# Side-chain substitutions in a minibinder against a thioredoxin-family protein

A loop tryptophan, with its broad indole ring, is the most distinctive residue of the site considered here. The target is a thiol-disulfide isomerase/thioredoxin, and its designed partner is a helical minibinder of 85 residues.

Target sequence: MNRRLWIFGGAGAAAALAGLAWRQAGEQPAAATAPAAAASAPGAKPGPRGEPAPDSLWQTRLPQPGGGELVMQSLRGQLLLINFWATWCVPCVKEMPELDQFQREHAARGWHVVGLALDNAKAVREFLARAPVSYAIGLAGFEGTDLARQLGNDKGGLPFTVVVNRQGEIVKRRLGQTHLAELTAWAAEF

Starting binder sequence: SSEEEFDRLLASMSSEEINALFAIVFLALKQLERKGEKLSEEEIRKTRRVIERYREANGEEEADRKDVERSVEAMERLLEKFINQ

The two are predicted to dock like this:
Amino acid sequence: MNRRLWIFGGAGAAAALAGLAWRQAGEQPAAATAPAAAASAPGAKPGPRGEPAPDSLWQTRLPQPGGGELVMQSLRGQLLLINFWATWCVPCVKEMPELDQFQREHAARGWHVVGLALDNAKAVREFLARAPVSYAIGLAGFEGTDLARQLGNDKGGLPFTVVVNRQGEIVKRRLGQTHLAELTAWAAEF
Amino acid sequence: SSEEEFDRLLASMSSEEINALFAIVFLALKQLERKGEKLSEEEIRKTRRVIERYREANGEEEADRKDVERSVEAMERLLEKFINQ
Repeated sequence: MNRRLWIFGGAGAAAALAGLAWRQAGEQPAAATAPAAAASAPGAKPGPRGEPAPDSLWQTRLPQPGGGELVMQSLRGQLLLINFWATWCVPCVKEMPELDQFQREHAARGWHVVGLALDNAKAVREFLARAPVSYAIGLAGFEGTDLARQLGNDKGGLPFTVVVNRQGEIVKRRLGQTHLAELTAWAAEF
Repeated sequence: SSEEEFDRLLASMSSEEINALFAIVFLALKQLERKGEKLSEEEIRKTRRVIERYREANGEEEADRKDVERSVEAMERLLEKFINQ
């Protein structure tokens, strides 16, 4: 944890790199557009209805850190919480224990959490060895940013979370860190 | 020079730090591309130095070599969009 904060928030080591990162995102590449997420949260109940997820989601097949393959088509029909993250993303890693708890508490109701890592395989394996989660992880690599954009991550920040209902429709999008109370409130809408 | 300072910074960074830097640069370039912005020659050269250092930091394990080259290729393709504008 301390090294992640040092890399992303530290003025000393990151100063030489600020030219690219500051031009792009200001302080963090995971900076969020709050308006879309905020607009869907207050006073609206998104319910089970939304827009169909793109076919590219269901056609996605990714290696898993422990071996084998994550096949998104096989998850069609479940309540999906799809989380785009990276090992260097401080708010991403802060929310992972709460995503793990959400998975454990809501699996019996049909929820399936899927973490799509926008990172190299070695970094993901080393991170998960120190901070394991029980939910499914797919190694999406850096090109996985294209899938996140197709799911509505127009700003390109992390973490990015999408909820897909049993009909394969996107019903929520969240750019930025989530918390368990918020996730539980989302699940209560189903 | 600014580039010599950058090279010293890269040389001092751990593999975890280089991996984070590579990812941050990749995301930054994706956003600059989307906005139609250009890179300076210095930024292009620094990006190439990051790619080289990334290969060095991650290149020892055979099991990881294909994934490392895939990551490098993705960054190189992205960088080429700025060079060929």

All structures, and all judgments that a change strengthens, weakens or maintains binding, are computed rather than measured. Each candidate is built on the running best, initially the starting design. Target residues are labelled as such, and all others belong to the binder.

## 1. A23G+E42L

A23 in helix 2 rests against target W88 and F142, while E42 in helix 3 has no lasting contact. The candidate is predicted to bind much more tightly and becomes the running best.

G23 only grazes the two rings, L42 stays free of the target, and L27 gains contact with target L158. Although glycine usually destabilizes a helix, removing the methyl group may let this one settle closer. The two substitutions are not tested separately.

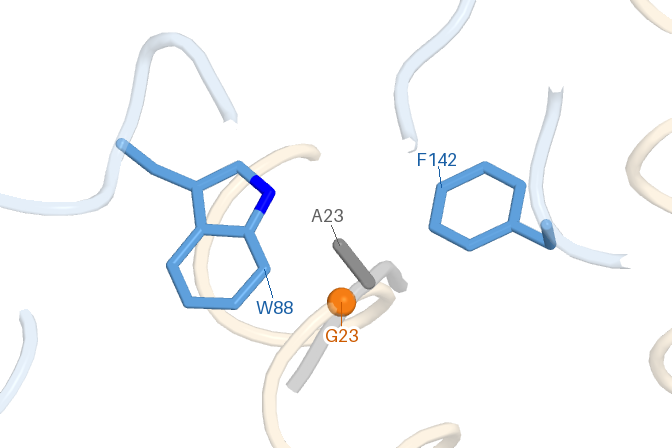
A23G beside target W88 and F142, with the old side chain gray, the new one orange and target residues blue. Throughout, dashed lines are the polar contacts of just the one model drawn; some don't hold up in repeat predictions, and the text doesn't count them.

## 2. F22W+E37M+R77K

F22 in helix 2 lies against target F142. Loop residue E37 forms a salt bridge with target R4, as does R77 of helix 4 with target E143. Predicted binding is much weaker, and the substitutions are dropped.

W22 still meets target F142, but both bridges vanish and the binder shifts. The lost charge pairs or the larger ring could be responsible.

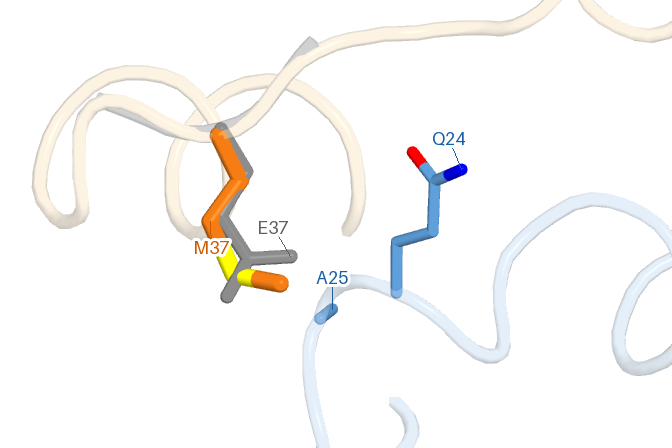
E37M near target Q24 and A25, with the old binder superimposed on the new pose.

## 3. F26I+L32Y+Y54I

In helix 2, F26 contacts target F142 and T145, and L32 contacts target R4. Y54 in helix 3 hydrogen-bonds to target N120. This combination is predicted to bind far more weakly, so the running best stands.

The binder cannot be placed reliably, leaving its new contacts unknown. Exchanging two interface rings for shorter, branched isoleucines plausibly removes needed packing.

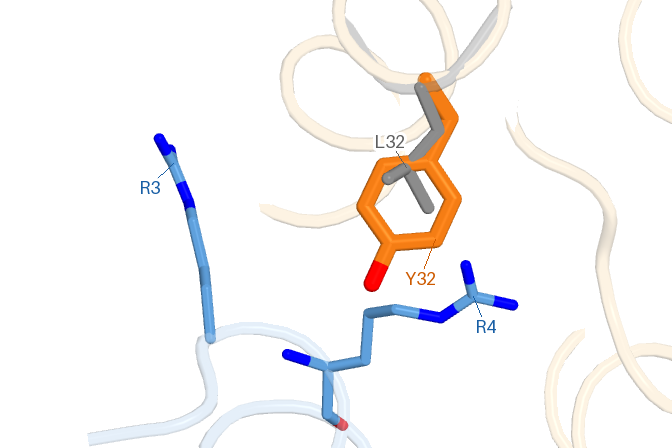
L32Y near target R3 and R4, with the candidate superimposed on the earlier design's pose.

## 4. F26Y+E37G+R48Q

F26 sits against target F142 and T145, E37 pairs with target R4, and R48 in helix 3 has no stable partner on the target. Predicted binding is essentially unchanged, and nothing is carried forward.

Y26 preserves both contacts, suggesting room for a hydroxyl. G37 loses its salt bridge, which therefore appears dispensable.

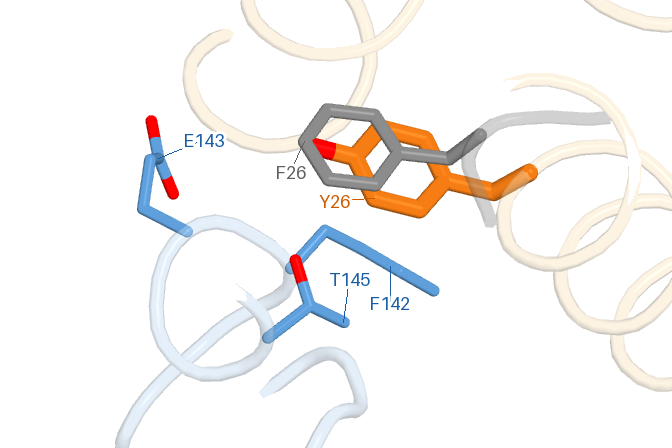
F26Y beside target F142, E143 and T145.

## 5. V25T+L29M+S71Q

In helix 2, V25 brushes target I7 and F8, and L29 brushes target F8. S71 in helix 4 contacts target F142. The resulting design is predicted to bind more tightly and takes over as the running best.

Q71 lies against target N120 and F142 and hydrogen-bonds to the latter's backbone, while I24 gains contact with target A21. Since T25 and M29 make no lasting contacts, the longer reach of glutamine's amide is the likeliest explanation, though it is not isolated.

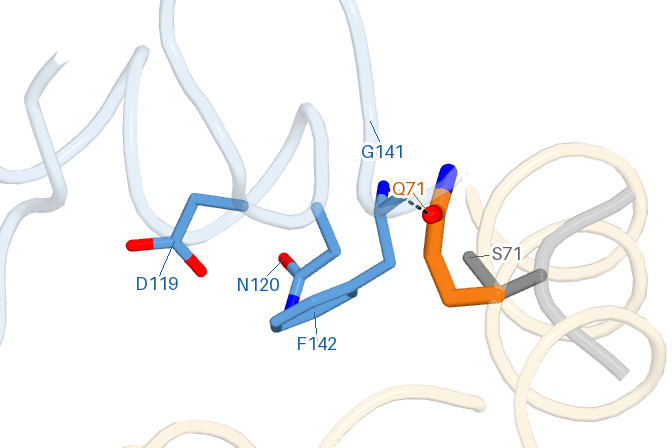
S71Q among target D119, N120, G141 and F142.

## 6. F6H+K35I

F6 in helix 1 lightly touches target A13, and K35 in helix 2 has no persistent contact. The candidate is predicted to bind about as tightly as the running best, which is retained.

H6 and I35 merely skim target F8 and R3, respectively, so both positions seem peripheral.

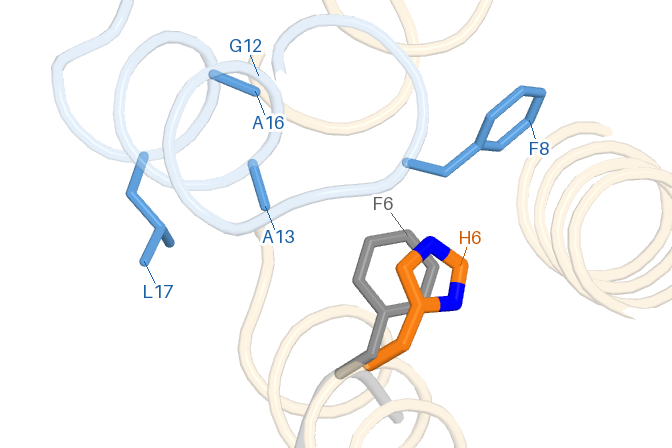
F6H near target F8, A13, A16 and L17.

## 7. N19I+D67H

N19 in helix 2 grazes target W88, N120 and A123, while D67 in helix 4 hydrogen-bonds to the backbone of target A121. Much weaker binding is predicted, and the pair is set aside.

I19 rests on target N120 and H67 on target A121, but the backbone bond is gone. The binder moves, separating F26 from target T145. Histidine may be a poor replacement for a compact carboxylate as a hydrogen-bond acceptor.

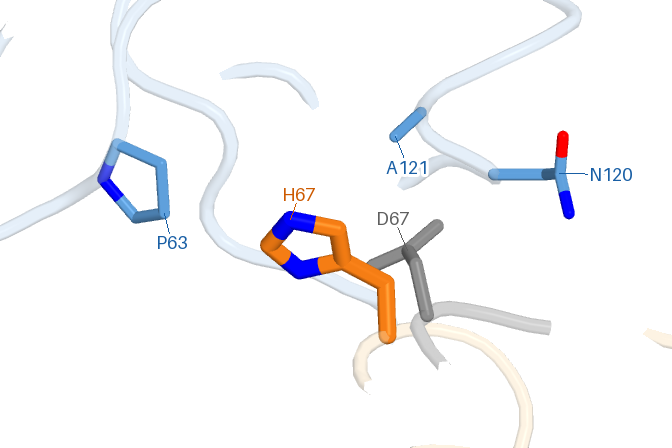
D67H beside target P63, N120 and A121.

## 8. A20W+G23F

A20 in helix 2 contacts target W88, and G23, one turn along, just reaches target W88 and F142. The pair is predicted to bind more weakly and is not kept.

W20 adds target A16, and F23 contacts target W88, L118, F142, T145 and L158. However, the pose changes: I24 leaves target A21 and W88, and F26 leaves target T145. The new rings apparently gain their contacts by displacing their neighbors.

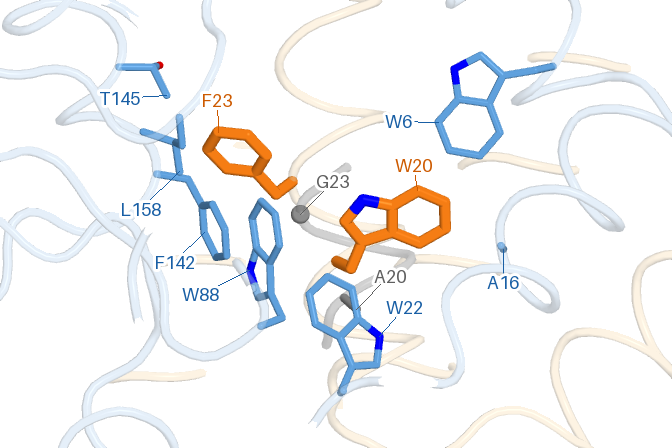
G23F+A20W with target A16, W88, F142, T145 and L158.

## 9. E17I+F26Y

E17 in helix 2 has no regular contact, whereas F26 meets target F142 and T145. The prediction shows no appreciable change in binding, and the running best remains.

Y26 again keeps the aromatic packing. I17 reaches target L17 and L20, but this extra hydrophobic contact brings no evident benefit.

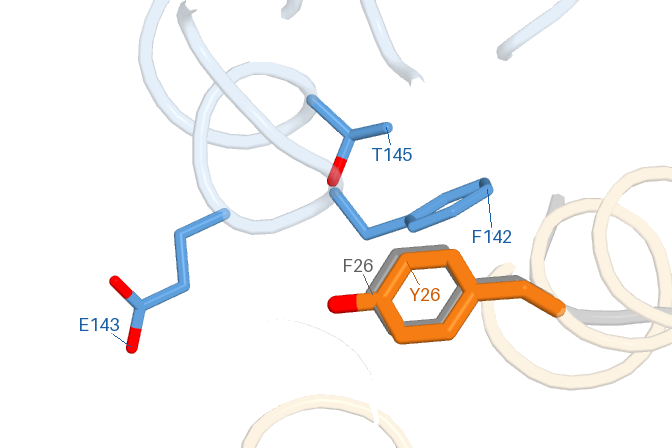
F26Y with target F142, E143 and T145.

## 10. A28I+D64W+Q71M

A28 in helix 2 makes no sustained contact. D64 in helix 4 touches target K122 and forms a salt bridge with target R125, and Q71 bonds to the backbone of target F142. The candidate is predicted to bind much more weakly and is discarded.

I28 meets target R3 and I7, W64 covers target A121, K122 and R125, and M71 lies among target D119, N120, G141 and F142. The salt bridge and backbone bond both disappear, and nonpolar packing probably cannot compensate.

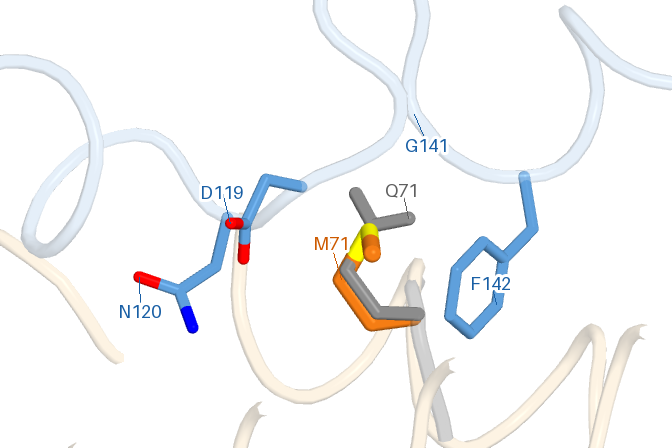
Q71M among target D119, N120, G141 and F142.

## 11. N58F+D64E+R70N

N58 in helix 3 hydrogen-bonds to target N120. In helix 4, D64 pairs with target R125 and R70 with target E143. Binding is predicted to weaken, leaving the running best in place.

E64 keeps its salt bridge, but F58 touches target N120 without bonding, and N70 disengages. The shifted pose adds hydrogen bonds from N19 and a bridge from E61 to target K122, which seemingly do not offset the losses.

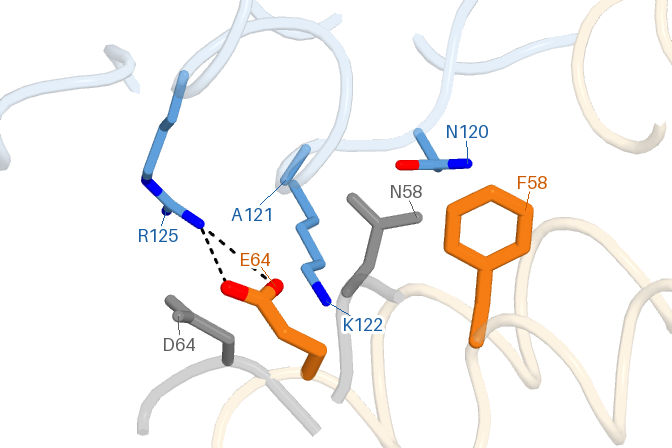
D64E+N58F beside target N120, A121, K122 and R125.

## 12. E17D+N19R+Y54F

E17 lacks a steady partner, N19 lightly meets target W88, N120 and A123, and Y54 hydrogen-bonds to target N120. With these substitutions the design is predicted to bind far more weakly, and none is retained.

D17 grazes target G19, R19 forms a salt bridge with target E126, and F54 keeps its packing but loses the hydrogen bond. The binder also moves. The missing hydroxyl may matter, as may replacing N19, which likewise accompanies a shift in candidate 7.

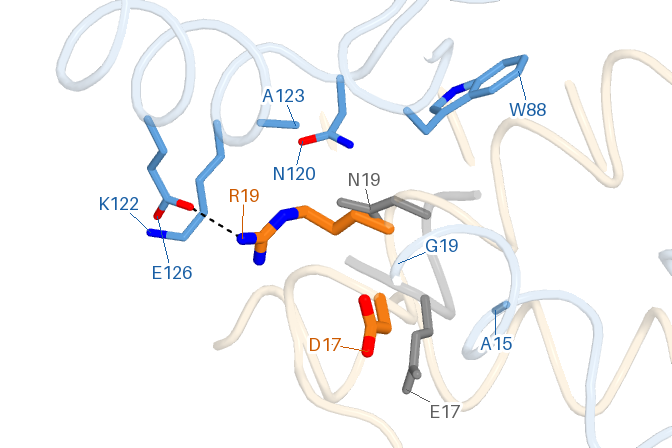
N19R+E17D with target G19, W88, N120, K122 and E126.

## 13. G23Q+A28Y

G23 makes only glancing contact with target W88 and F142, and A28 has none that persists. The computed outcome is much weaker binding, so the running best is unchanged.

Q23 hydrogen-bonds to target W88, and Y28 lies on target R3, R4, I7 and F8. Yet the binder shifts, and I24 and F26 lose the same contacts as in candidate 8. Bulk at position 23 thus seems disruptive even when polar.

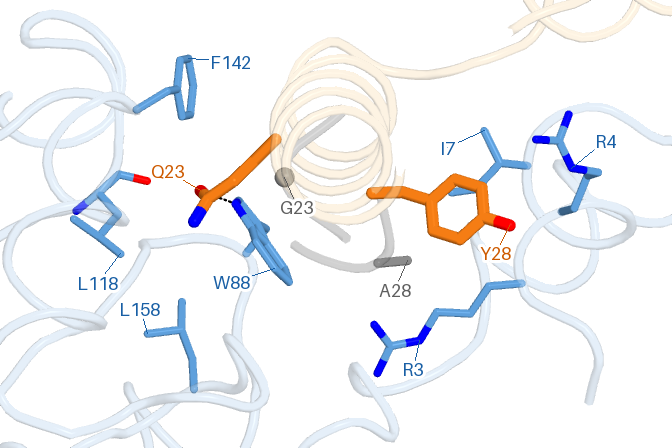
G23Q+A28Y with target R3, R4, I7, W88, L118 and F142.

## 14. G23W+Q31R+E37Q

G23 skims target W88 and F142, Q31 in helix 2 bonds to the backbone of target K155, and E37 has no stable contact in the running best. This candidate is predicted to bind much more weakly and is not adopted.

W23 contacts target W88, L118, F142 and L158 and bonds to target T145, but the pose shifts and the losses at I24 and F26 recur. R31 keeps the backbone bond while approaching the like charge of target R3, and Q37 brushes target R4. Crowding is the likely cause, perhaps compounded by repulsion.

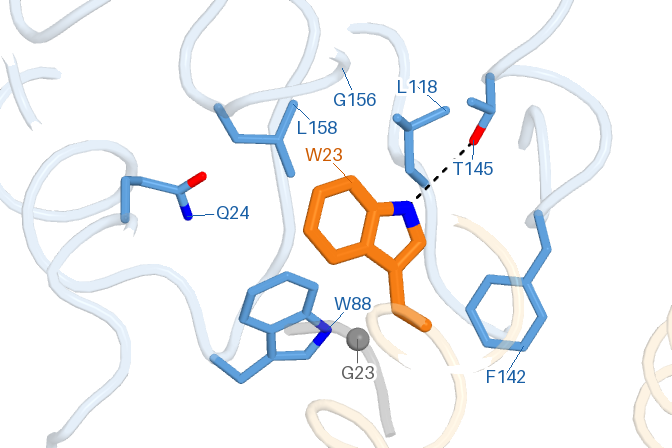
G23W among target W88, L118, F142, T145 and L158.

## 15. R34H+T47I+Q71S

R34 in helix 2 lies against target R149, despite their like charges, and bonds to the backbone of target D154. T47 in helix 3 has no lasting contact, and Q71 bonds to the backbone of target F142. Weaker binding is predicted, and the running best holds.

H34 scarcely reaches target R149, I47 meets target F8, and S71 retains only packing on target F142. Loss of the two backbone bonds plausibly accounts for the decline.

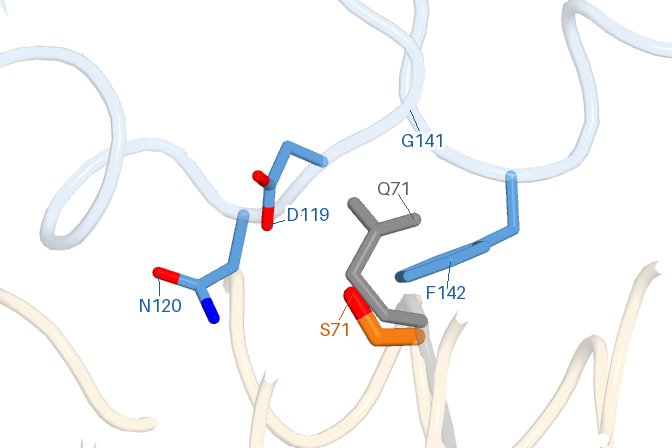
Q71S among target D119, N120, G141 and F142.

## The best design and the preferences of the site

The overall best is candidate 5, carrying A23G+V25T+L29M+E42L+S71Q. It is predicted to bind much more tightly than the starting design, and its interface is modelled with confidence.

Final binder sequence: SSEEEFDRLLASMSSEEINALFGITFLAMKQLERKGEKLSELEIRKTRRVIERYREANGEEEADRKDVERQVEAMERLLEKFINQ

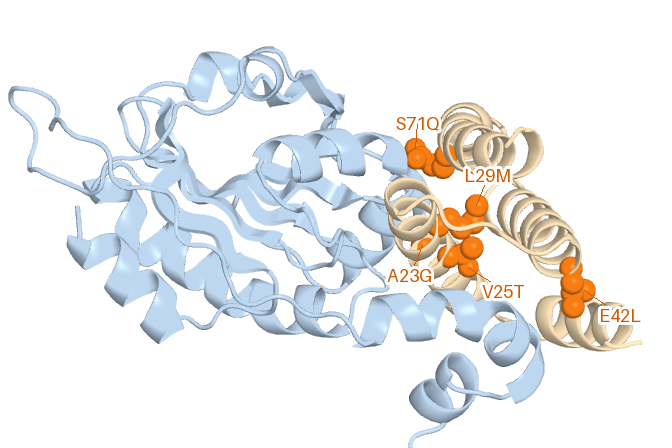
The whole final complex, with the target pale blue, the binder pale orange and side chains that differ from the start as orange spheres.

Because every candidate combines substitutions, preferences at single positions remain inferences. The predictions favor a helix 2 that lies close against target W88 and F142, with glycine at position 23 and hydrophobic packing from A20, F22, I24, F26 and L27. Position 26 appears to accept either phenylalanine or tyrosine.

Around this core, they favor polar side chains with specific partners. Q31, R34, D67 and Q71 bond to the target backbone, and Y54 and N58 to target N120. An acidic residue at position 64 pairs with target R125, and arginines at 70 and 77 with target E143. The salt bridges from E16 to target R130 and from K30 to target D146 are present but untested.

The predictions argue against large side chains at position 23 and against trading these hydrogen bonds and salt bridges for hydrophobic bulk. Added contacts with the target's N-terminal stretch show no consistent benefit, and are best pursued only where they leave helix 2 seated as it is.